Designing a minibinder for the recombinase XerD

The target is XerD, a bacterial site-specific recombinase of the integrase family, and the sequence used may cover just one domain. The binder has 90 residues.

Target sequence: MQNFRLGELLEKMLYNEKARGISQKTLKKHHKFLKRFFEFLKKEQIYFLEDVKSKSIREFMLMKLDEGCAKTYVNSHLRSIRAYFKYCARRHI

Starting binder: MSEEKEEKKEEKEKEAFLAEIDELIKELKELIKDFEERNRFWGIFLEFMKEFLEYIKEKVSKDNDDNKEYVDEFISEIKEEVEEIKEELK

In silico complex, binder last:
Amino acid sequence: MQNFRLGELLEKMLYNEKARGISQKTLKKHHKFLKRFFEFLKKEQIYFLEDVKSKSIREFMLMKLDEGCAKTYVNSHLRSIRAYFKYCARRHI
Amino acid sequence: MSEEKEEKKEEKEKEAFLAEIDELIKELKELIKDFEERNRFWGIFLEFMKEFLEYIKEKVSKDNDDNKEYVDEFISEIKEEVEEIKEELK
Repeated sequence: MQNFRLGELLEKMLYNEKARGISQKTLKKHHKFLKRFFEFLKKEQIYFLEDVKSKSIREFMLMKLDEGCAKTYVNSHLRSIRAYFKYCARRHI
Repeated sequence: MSEEKEEKKEEKEKEAFLAEIDELIKELKELIKDFEERNRFWGIFLEFMKEFLEYIKEKVSKDNDDNKEYVDEFISEIKEEVEEIKEELK
């Protein structure tokens, strides 16, 4: 059973999205938001994708809201997280 | 009484919105069952969406709608995601 580090597939995802015509602005946004999410997970002592739970994502969102981030800005982080997990799911097959 | 009619309209719209959220939660529960054994990354993602809808439902029930556009945008994105996942199940 292969374990993936949190960001192990990040650069591959960004390359794939670029090949599909996703703008450079969006790719930079994904990179920034996913790095923030992974840093949060590491503080929670989560280092592998297999150990991420839905609770982890919820706690990240609640933290961003408590920091005073706009709700639409928090939703933008969720979009990046969804894109990454969808990519990881497709690669796991 | 125009105030009373406005309050009934708002309550009706709130009830319709909450019902829409409940439908999405139902669909997500079914998708989670289908994917839990196939691919855990789909399961994590689907469970998160369900839990966030439950959180939104609680906020709407308490008349906290100061960012209705954000909530509507998120609902729309979940609907698109659910349809995309259903397509992949075919």

The site is mostly helical. Its hydrophobic residues, including I57, M61, L78 and F85, lie among basic ones such as R58, R79, R82 and K86, and face the binder's second and third helices. Every structure and binding effect described here is a computer prediction, not a measurement. Each mutant is made from and compared with the working design, the best so far, which is initially the starting binder. Mutations are always in the binder.

1. What happens on changing N to D at position 67, a loop residue resting against the target's K71? The mutant ranks about the same and is set aside. D67 keeps the contact and adds a salt bridge to K71, but solvent-exposed charge pairs often contribute little, which may apply here.

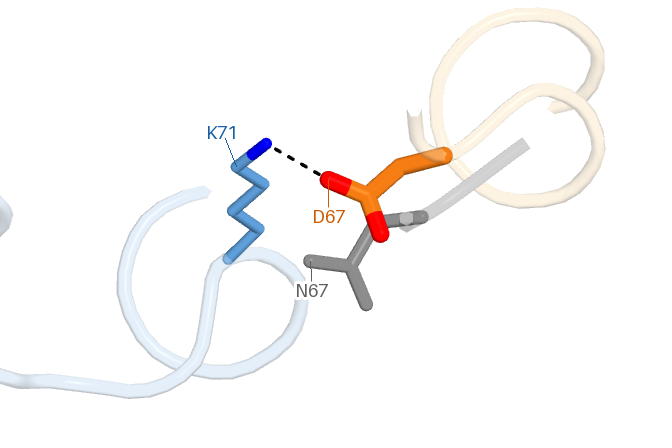
N to D at position 67 beside K71, with the old side chain gray, the new one orange and target residues blue. The close-ups each come from a single predicted structure, whose polar contacts are dashed; a bond that most other predictions lack is treated as absent in the text.

2. How does the binder fare with R to Q at position 40, E to F at 47 and E to V at 88? R40 hydrogen-bonds to the backbone of the target's E50, E47 lies against its S54, and E88 pairs with its R90. This is a poorer predicted binder, with no reliable placement on the target. Lost polar contacts may matter, but no single mutation can be blamed.

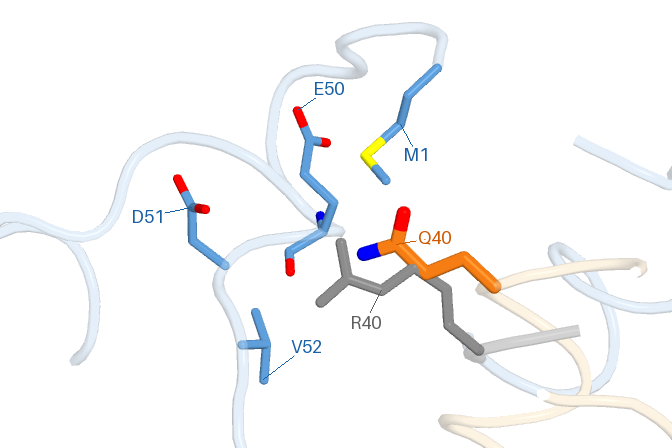
R to Q at position 40, with the target's M1, E50, D51 and V52.

3. F45 in the second helix touches the target's R82, F85 and K86, while E73 in the third grazes its N75. What follows from F to Y at position 45 with E to N at 73? The ranking holds level, and neither is kept. Y45 retains only R82 and N73 makes no lasting contact, though the binder's W42 now reaches R90, perhaps compensating.

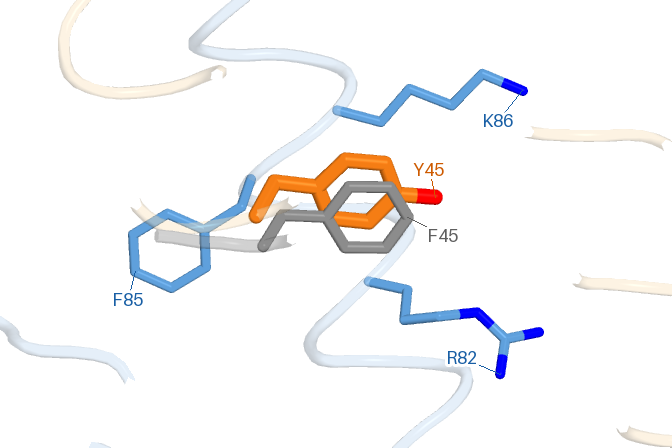
F to Y at position 45, near the target's R82, F85 and K86.

4. What does F to L at position 48 do, where the ring lies across the target's S54, I57, R58, M61 and L78? The mutant ranks about even, so F48 stays. L48 touches only I57, and the binder's E51 loses its hydrogen bond to S54. The contacts do not explain why so much can go at no apparent cost.

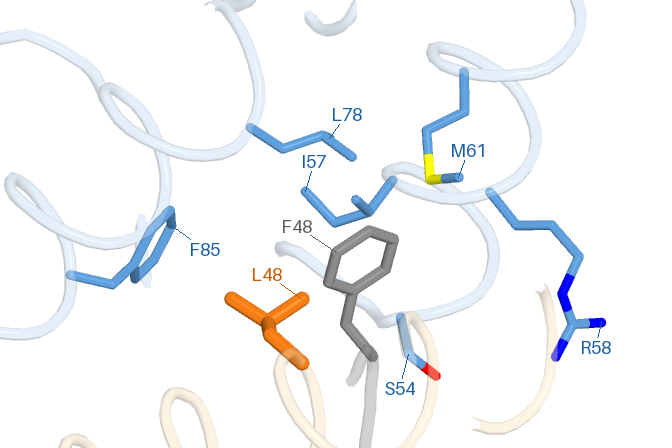
F to L at position 48, among the target's S54, I57, R58, M61, L78 and F85.

5. I44 sits against the target's V52, K53 and F85, Y55 against its L62, and E73 just reaches its N75. What comes of I to L at position 44, Y to E at 55 and E to A at 73? The mutant ranks better and becomes the working design. L44 extends to S54 and I57, while E55 and A73 keep their predecessors' partners. Leucine may fit this patch more fully, but the credit belongs to the set.

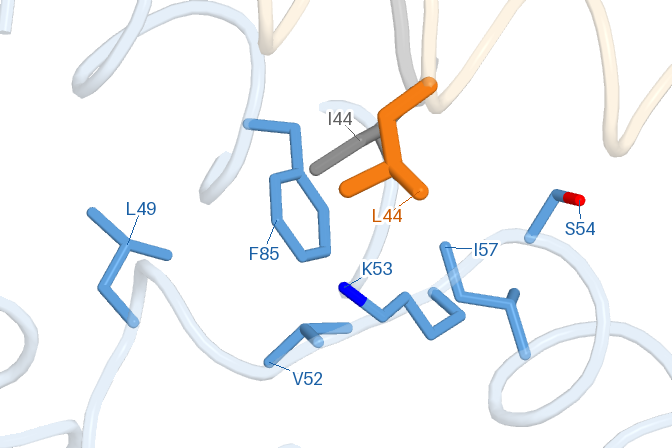
I to L at position 44, with the target's V52, K53, S54, I57 and F85.

6. What about N to F at position 39, F to L at 48 and Y to I at 70? N39 hydrogen-bonds to the backbone of the target's A89, F48 covers the patch around its M61, and Y70 meets its L65, K71 and V74. The mutant ranks far worse, and its placement is uncertain. Losing a hydrogen bond and two rings across the interface may be too much at once.

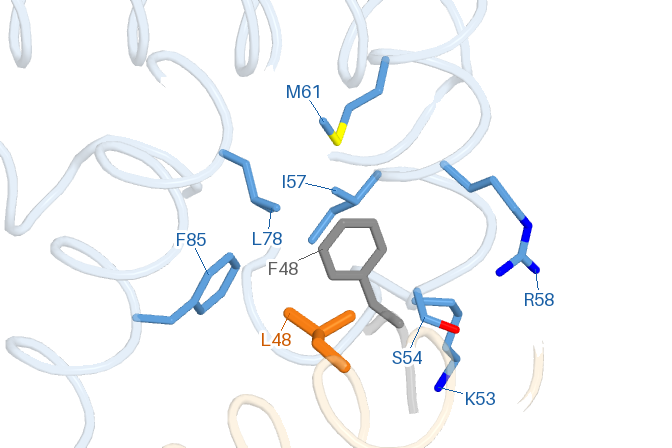
F to L at position 48, with target residues including I57, R58, M61 and L78.

7. E84 in the third helix forms salt bridges with the target's R82 and K86. What is the effect of E to L at position 84? Predicted binding is essentially unchanged, and the mutation is not adopted. L84 only brushes R82, which suggests those bridges add little net benefit.

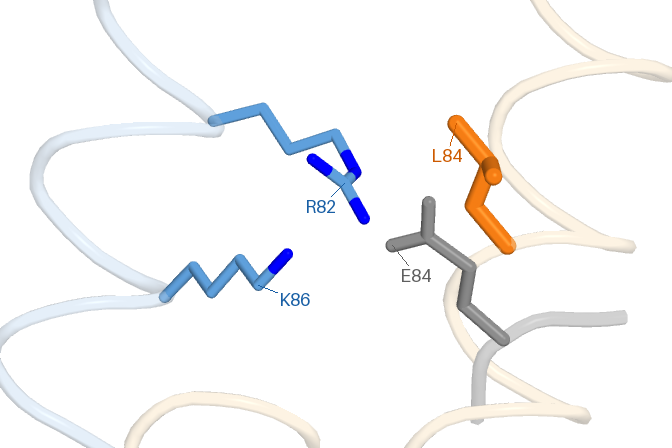
E to L at position 84, beside the target's R82 and K86.

8. How does F to N at position 74 turn out, replacing a ring that rests on the target's L78? It makes a poorer predicted binder. N74 merely grazes R82, and the binder's F48 and F52 lose touch with R58 and L62, respectively. A small polar amide probably suits these hydrophobic surroundings badly.

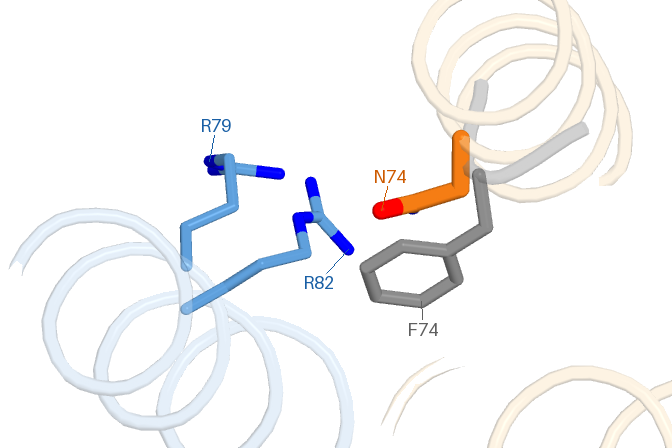
F to N at position 74, with the old binder laid onto the new pose, near the target's R79 and R82.

9. R40 bonds to the backbone of the target's E50, and E47 touches its S54. Where do R to Y at position 40 and E to Q at 47 leave the design? It ranks much as before, and both are dropped. Y40 touches M1 and hydrogen-bonds to the backbones of E50 and V52, while Q47 stays on S54. Neither original charge seems essential.

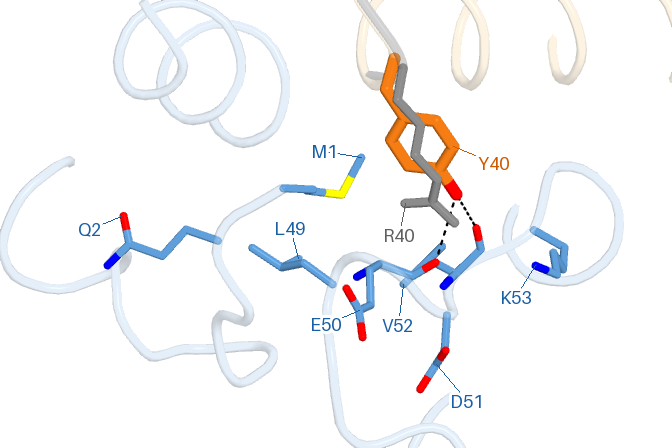
R to Y at position 40, with target residues including M1, E50 and V52.

10. What results from F to L at position 48 with E to M at 84? F48 spans the target's I57, M61 and L78 patch, and E84 pairs with its R82 and K86. The mutant ranks worse and has no dependable binding arrangement. Leucine at each position was tolerated separately, at 48 in the starting binder, so the cause could be the methionine, the combination or the changed background.

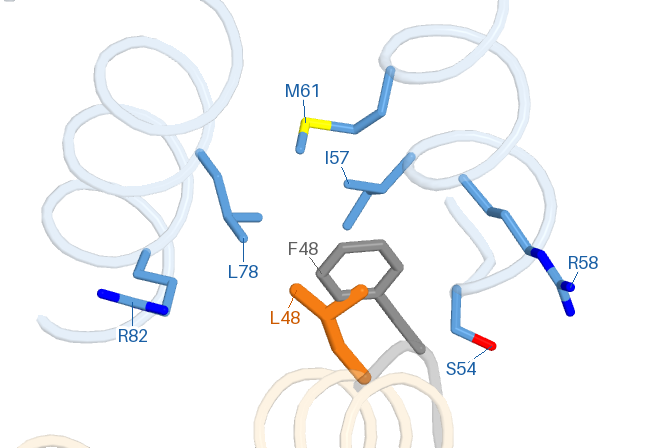
F to L at position 48, with the target's S54, I57, R58, M61, L78 and R82.

11. L44 fills the patch around the target's V52 and F85, E51 bonds to its S54 and R58, and E77 pairs with its R79 and R82. What happens with L to I at position 44, E to Y at 51 and E to K at 77? The result is a poorer predicted binder whose position is unresolved. Lysine near arginines invites repulsion and tyrosine cannot form a salt bridge, though the individual effects are unknown.

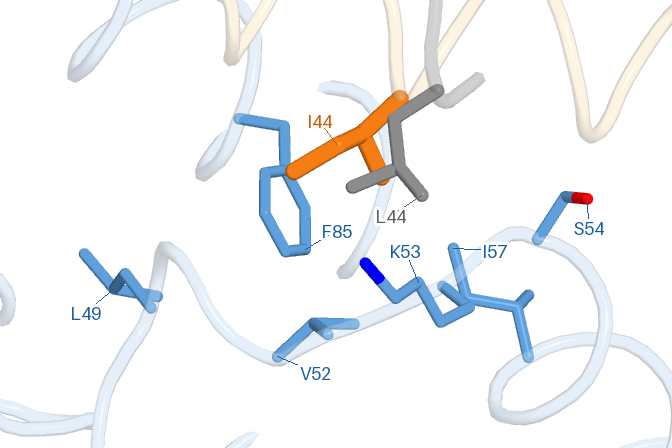
L to I at position 44, among the target's L49, V52, K53, S54, I57 and F85.

12. What does E to Q at position 77 do alone, given the glutamate's salt bridges to the target's R79 and R82? It ranks worse. Q77 still lies against R79, but both bridges are gone. Since glutamine has nearly the same shape, the negative charge is probably what counts.

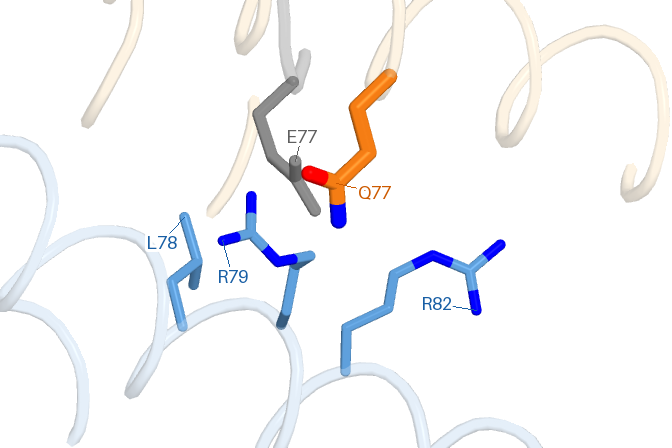
E to Q at position 77, near the target's L78, R79 and R82.

13. E51 hydrogen-bonds to the target's S54 and pairs with its R58. How does E to L at position 51 compare? This mutant ranks worse, and where it would sit is unclear. Leucine can make neither bond, so this spot likely needs a polar, preferably acidic, side chain.

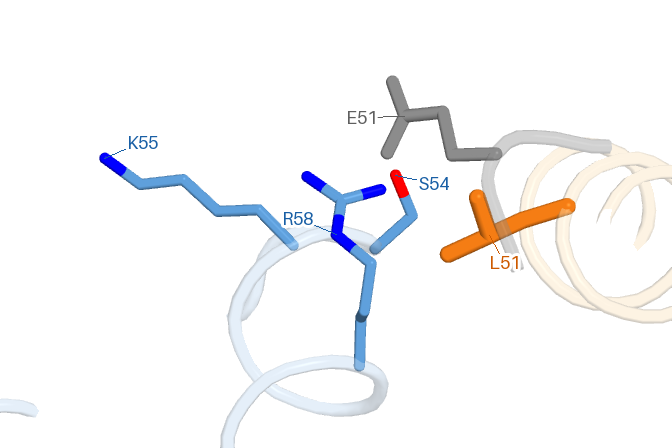
E to L at position 51, with the target's S54, K55 and R58.

14. What is the outcome of F to I at position 74, where the ring contacts the target's L78? The mutant is a far better predicted binder and takes over as the working design. I74 meets the target's V74, and the binder's F52, Y70 and A73 gain contacts with L65, A70 and K71, respectively. Unlike asparagine, isoleucine is hydrophobic, and being smaller than phenylalanine it may let the helices settle closer.

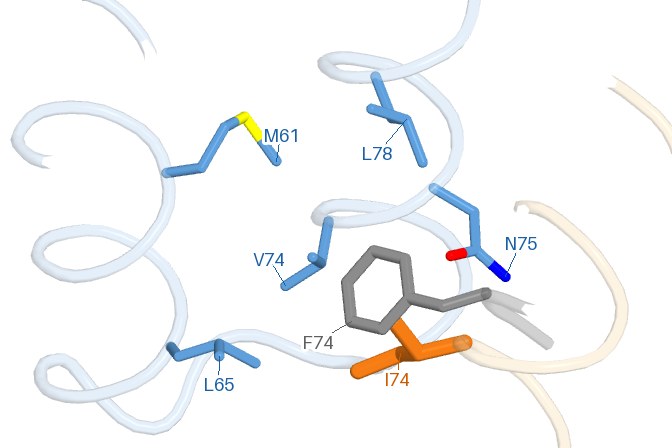
F to I at position 74, among the target's M61, L65, V74, N75 and L78.

15. L44 now touches the target's V52, K53, S54 and F85, and E69 skims its K71. What follows from L to G at position 44 with E to P at 69? The ranking is far worse, with no trustworthy model of the complex. Glycine removes a packing side chain, and both glycine and proline tend to destabilize helices, so either could be responsible.

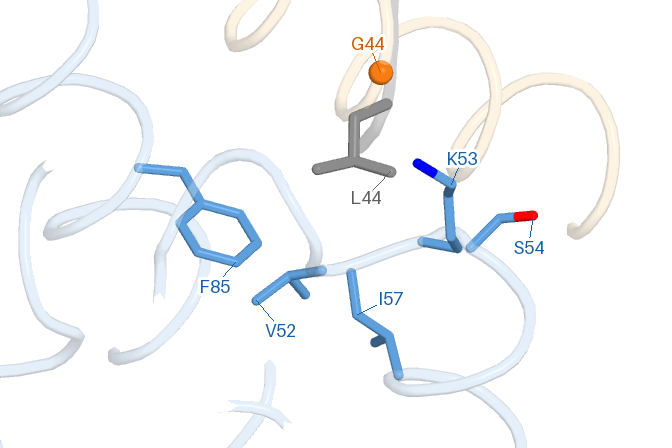
L to G at position 44, with the target's V52, K53, S54, I57 and F85.

16. What comes of E to Q at position 81 with E to L at 84? Both glutamates pair with the target's R82, and E81 also touches its L78 and bonds to the backbone of its R79. The mutant ranks better and is the new working design. Q81 rests on L78 and R82, and L84 on R82. Packing around this arginine may be worth more than the salt bridges. L84 alone was neutral in an earlier design, so neither mutation can take sole credit.

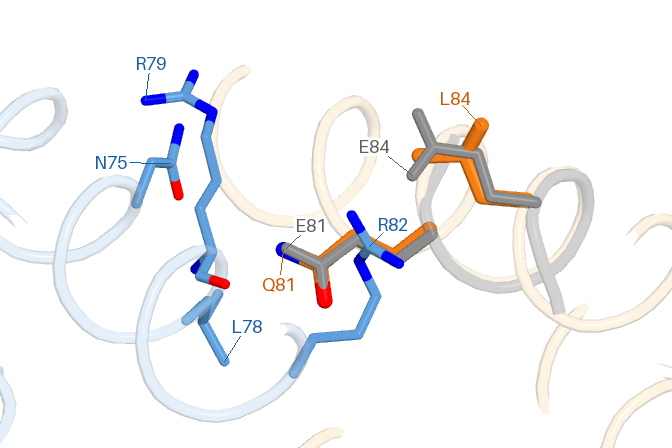
E to Q at position 81 and E to L at 84, with the target's N75, L78, R79 and R82.

17. E47 lies against the target's S54. What does E to Q at position 47 do by itself? The ranking barely moves, and E47 stays. Q47 makes the same contact, so charge appears unimportant here.

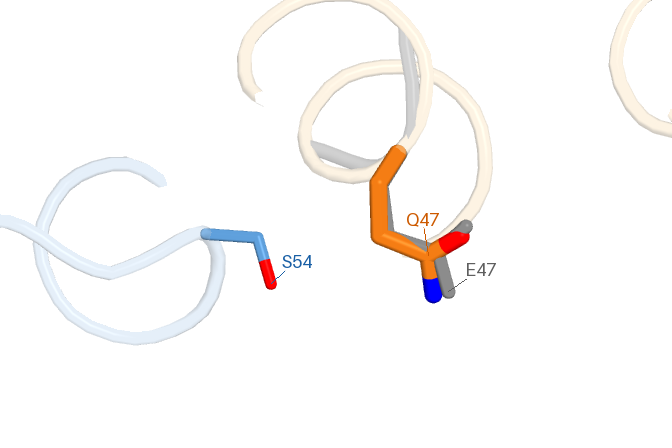
E to Q at position 47, beside the target's S54.

18. How do I to V at position 32, E to Q at 47 and Y to F at 70 fare together? I32, in the first helix, has no regular target contact, and E47 touches the target's S54. Y70 lies on its L65, A70 and K71 and hydrogen-bonds to its C69 backbone. Predicted binding is comparable, and none is retained. V32 and Q47 behave like their predecessors, while F70 keeps the packing without the bond, suggesting the hydroxyl is dispensable.

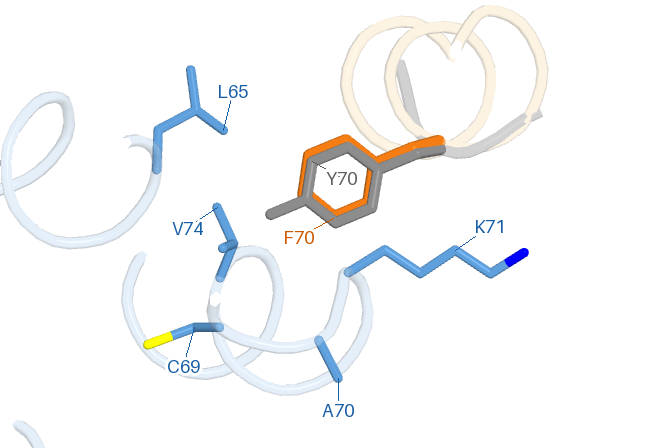
Y to F at position 70, with the target's L65, C69, A70, K71 and V74.

19. F41 nestles among the target's L49, F85, C88, A89 and I93. What happens with F to Y at position 41? The mutant ranks alongside the working design, which stays in place. Y41 has the same partners, so the added hydroxyl seems to fit without contributing.

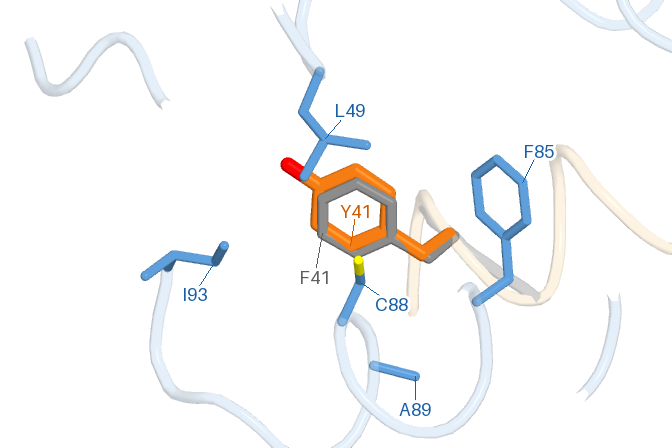
F to Y at position 41, among the target's L49, F85, C88, A89 and I93.

The best design overall is mutant 16, which carries L44, E55, A73, I74, Q81 and L84. It ranks far better than the start, and its interface is predicted with confidence.

Final binder: MSEEKEEKKEEKEKEAFLAEIDELIKELKELIKDFEERNRFWGLFLEFMKEFLEEIKEKVSKDNDDNKEYVDAIISEIKEQVELIKEELK

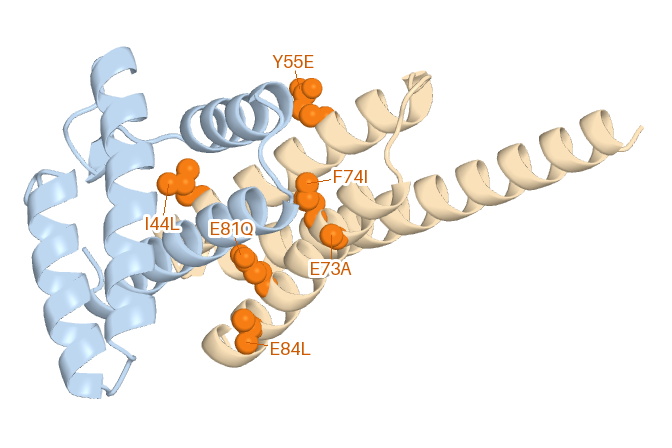
The final complex, with the target pale blue, the binder pale orange and side chains that differ from the start as orange spheres.

The predictions favor a hydrophobic face on the binder's second helix, made of F41, W42, L44, F45, F48 and F52, covering the target from L49 and F85 across to M61 and L65. Tyrosine is tolerated at 41, and leucine at 48 only held its rank when tried alone in the starting binder. On the third helix, they favor a ring at 70 and, most clearly, a compact hydrophobic side chain at 74, where isoleucine outranks phenylalanine and asparagine trails both.

Acidic residues are favored at 51 and 77, opposite the target's R58 and R79, while uncharged Q81 and L84 together suit its R82. Positions 40 and 47 appear more permissive. The predictions argue against removing the charge at 51 or 77, putting a small polar residue at 74, shrinking several interface rings at once, or introducing glycine and proline into the binding helices.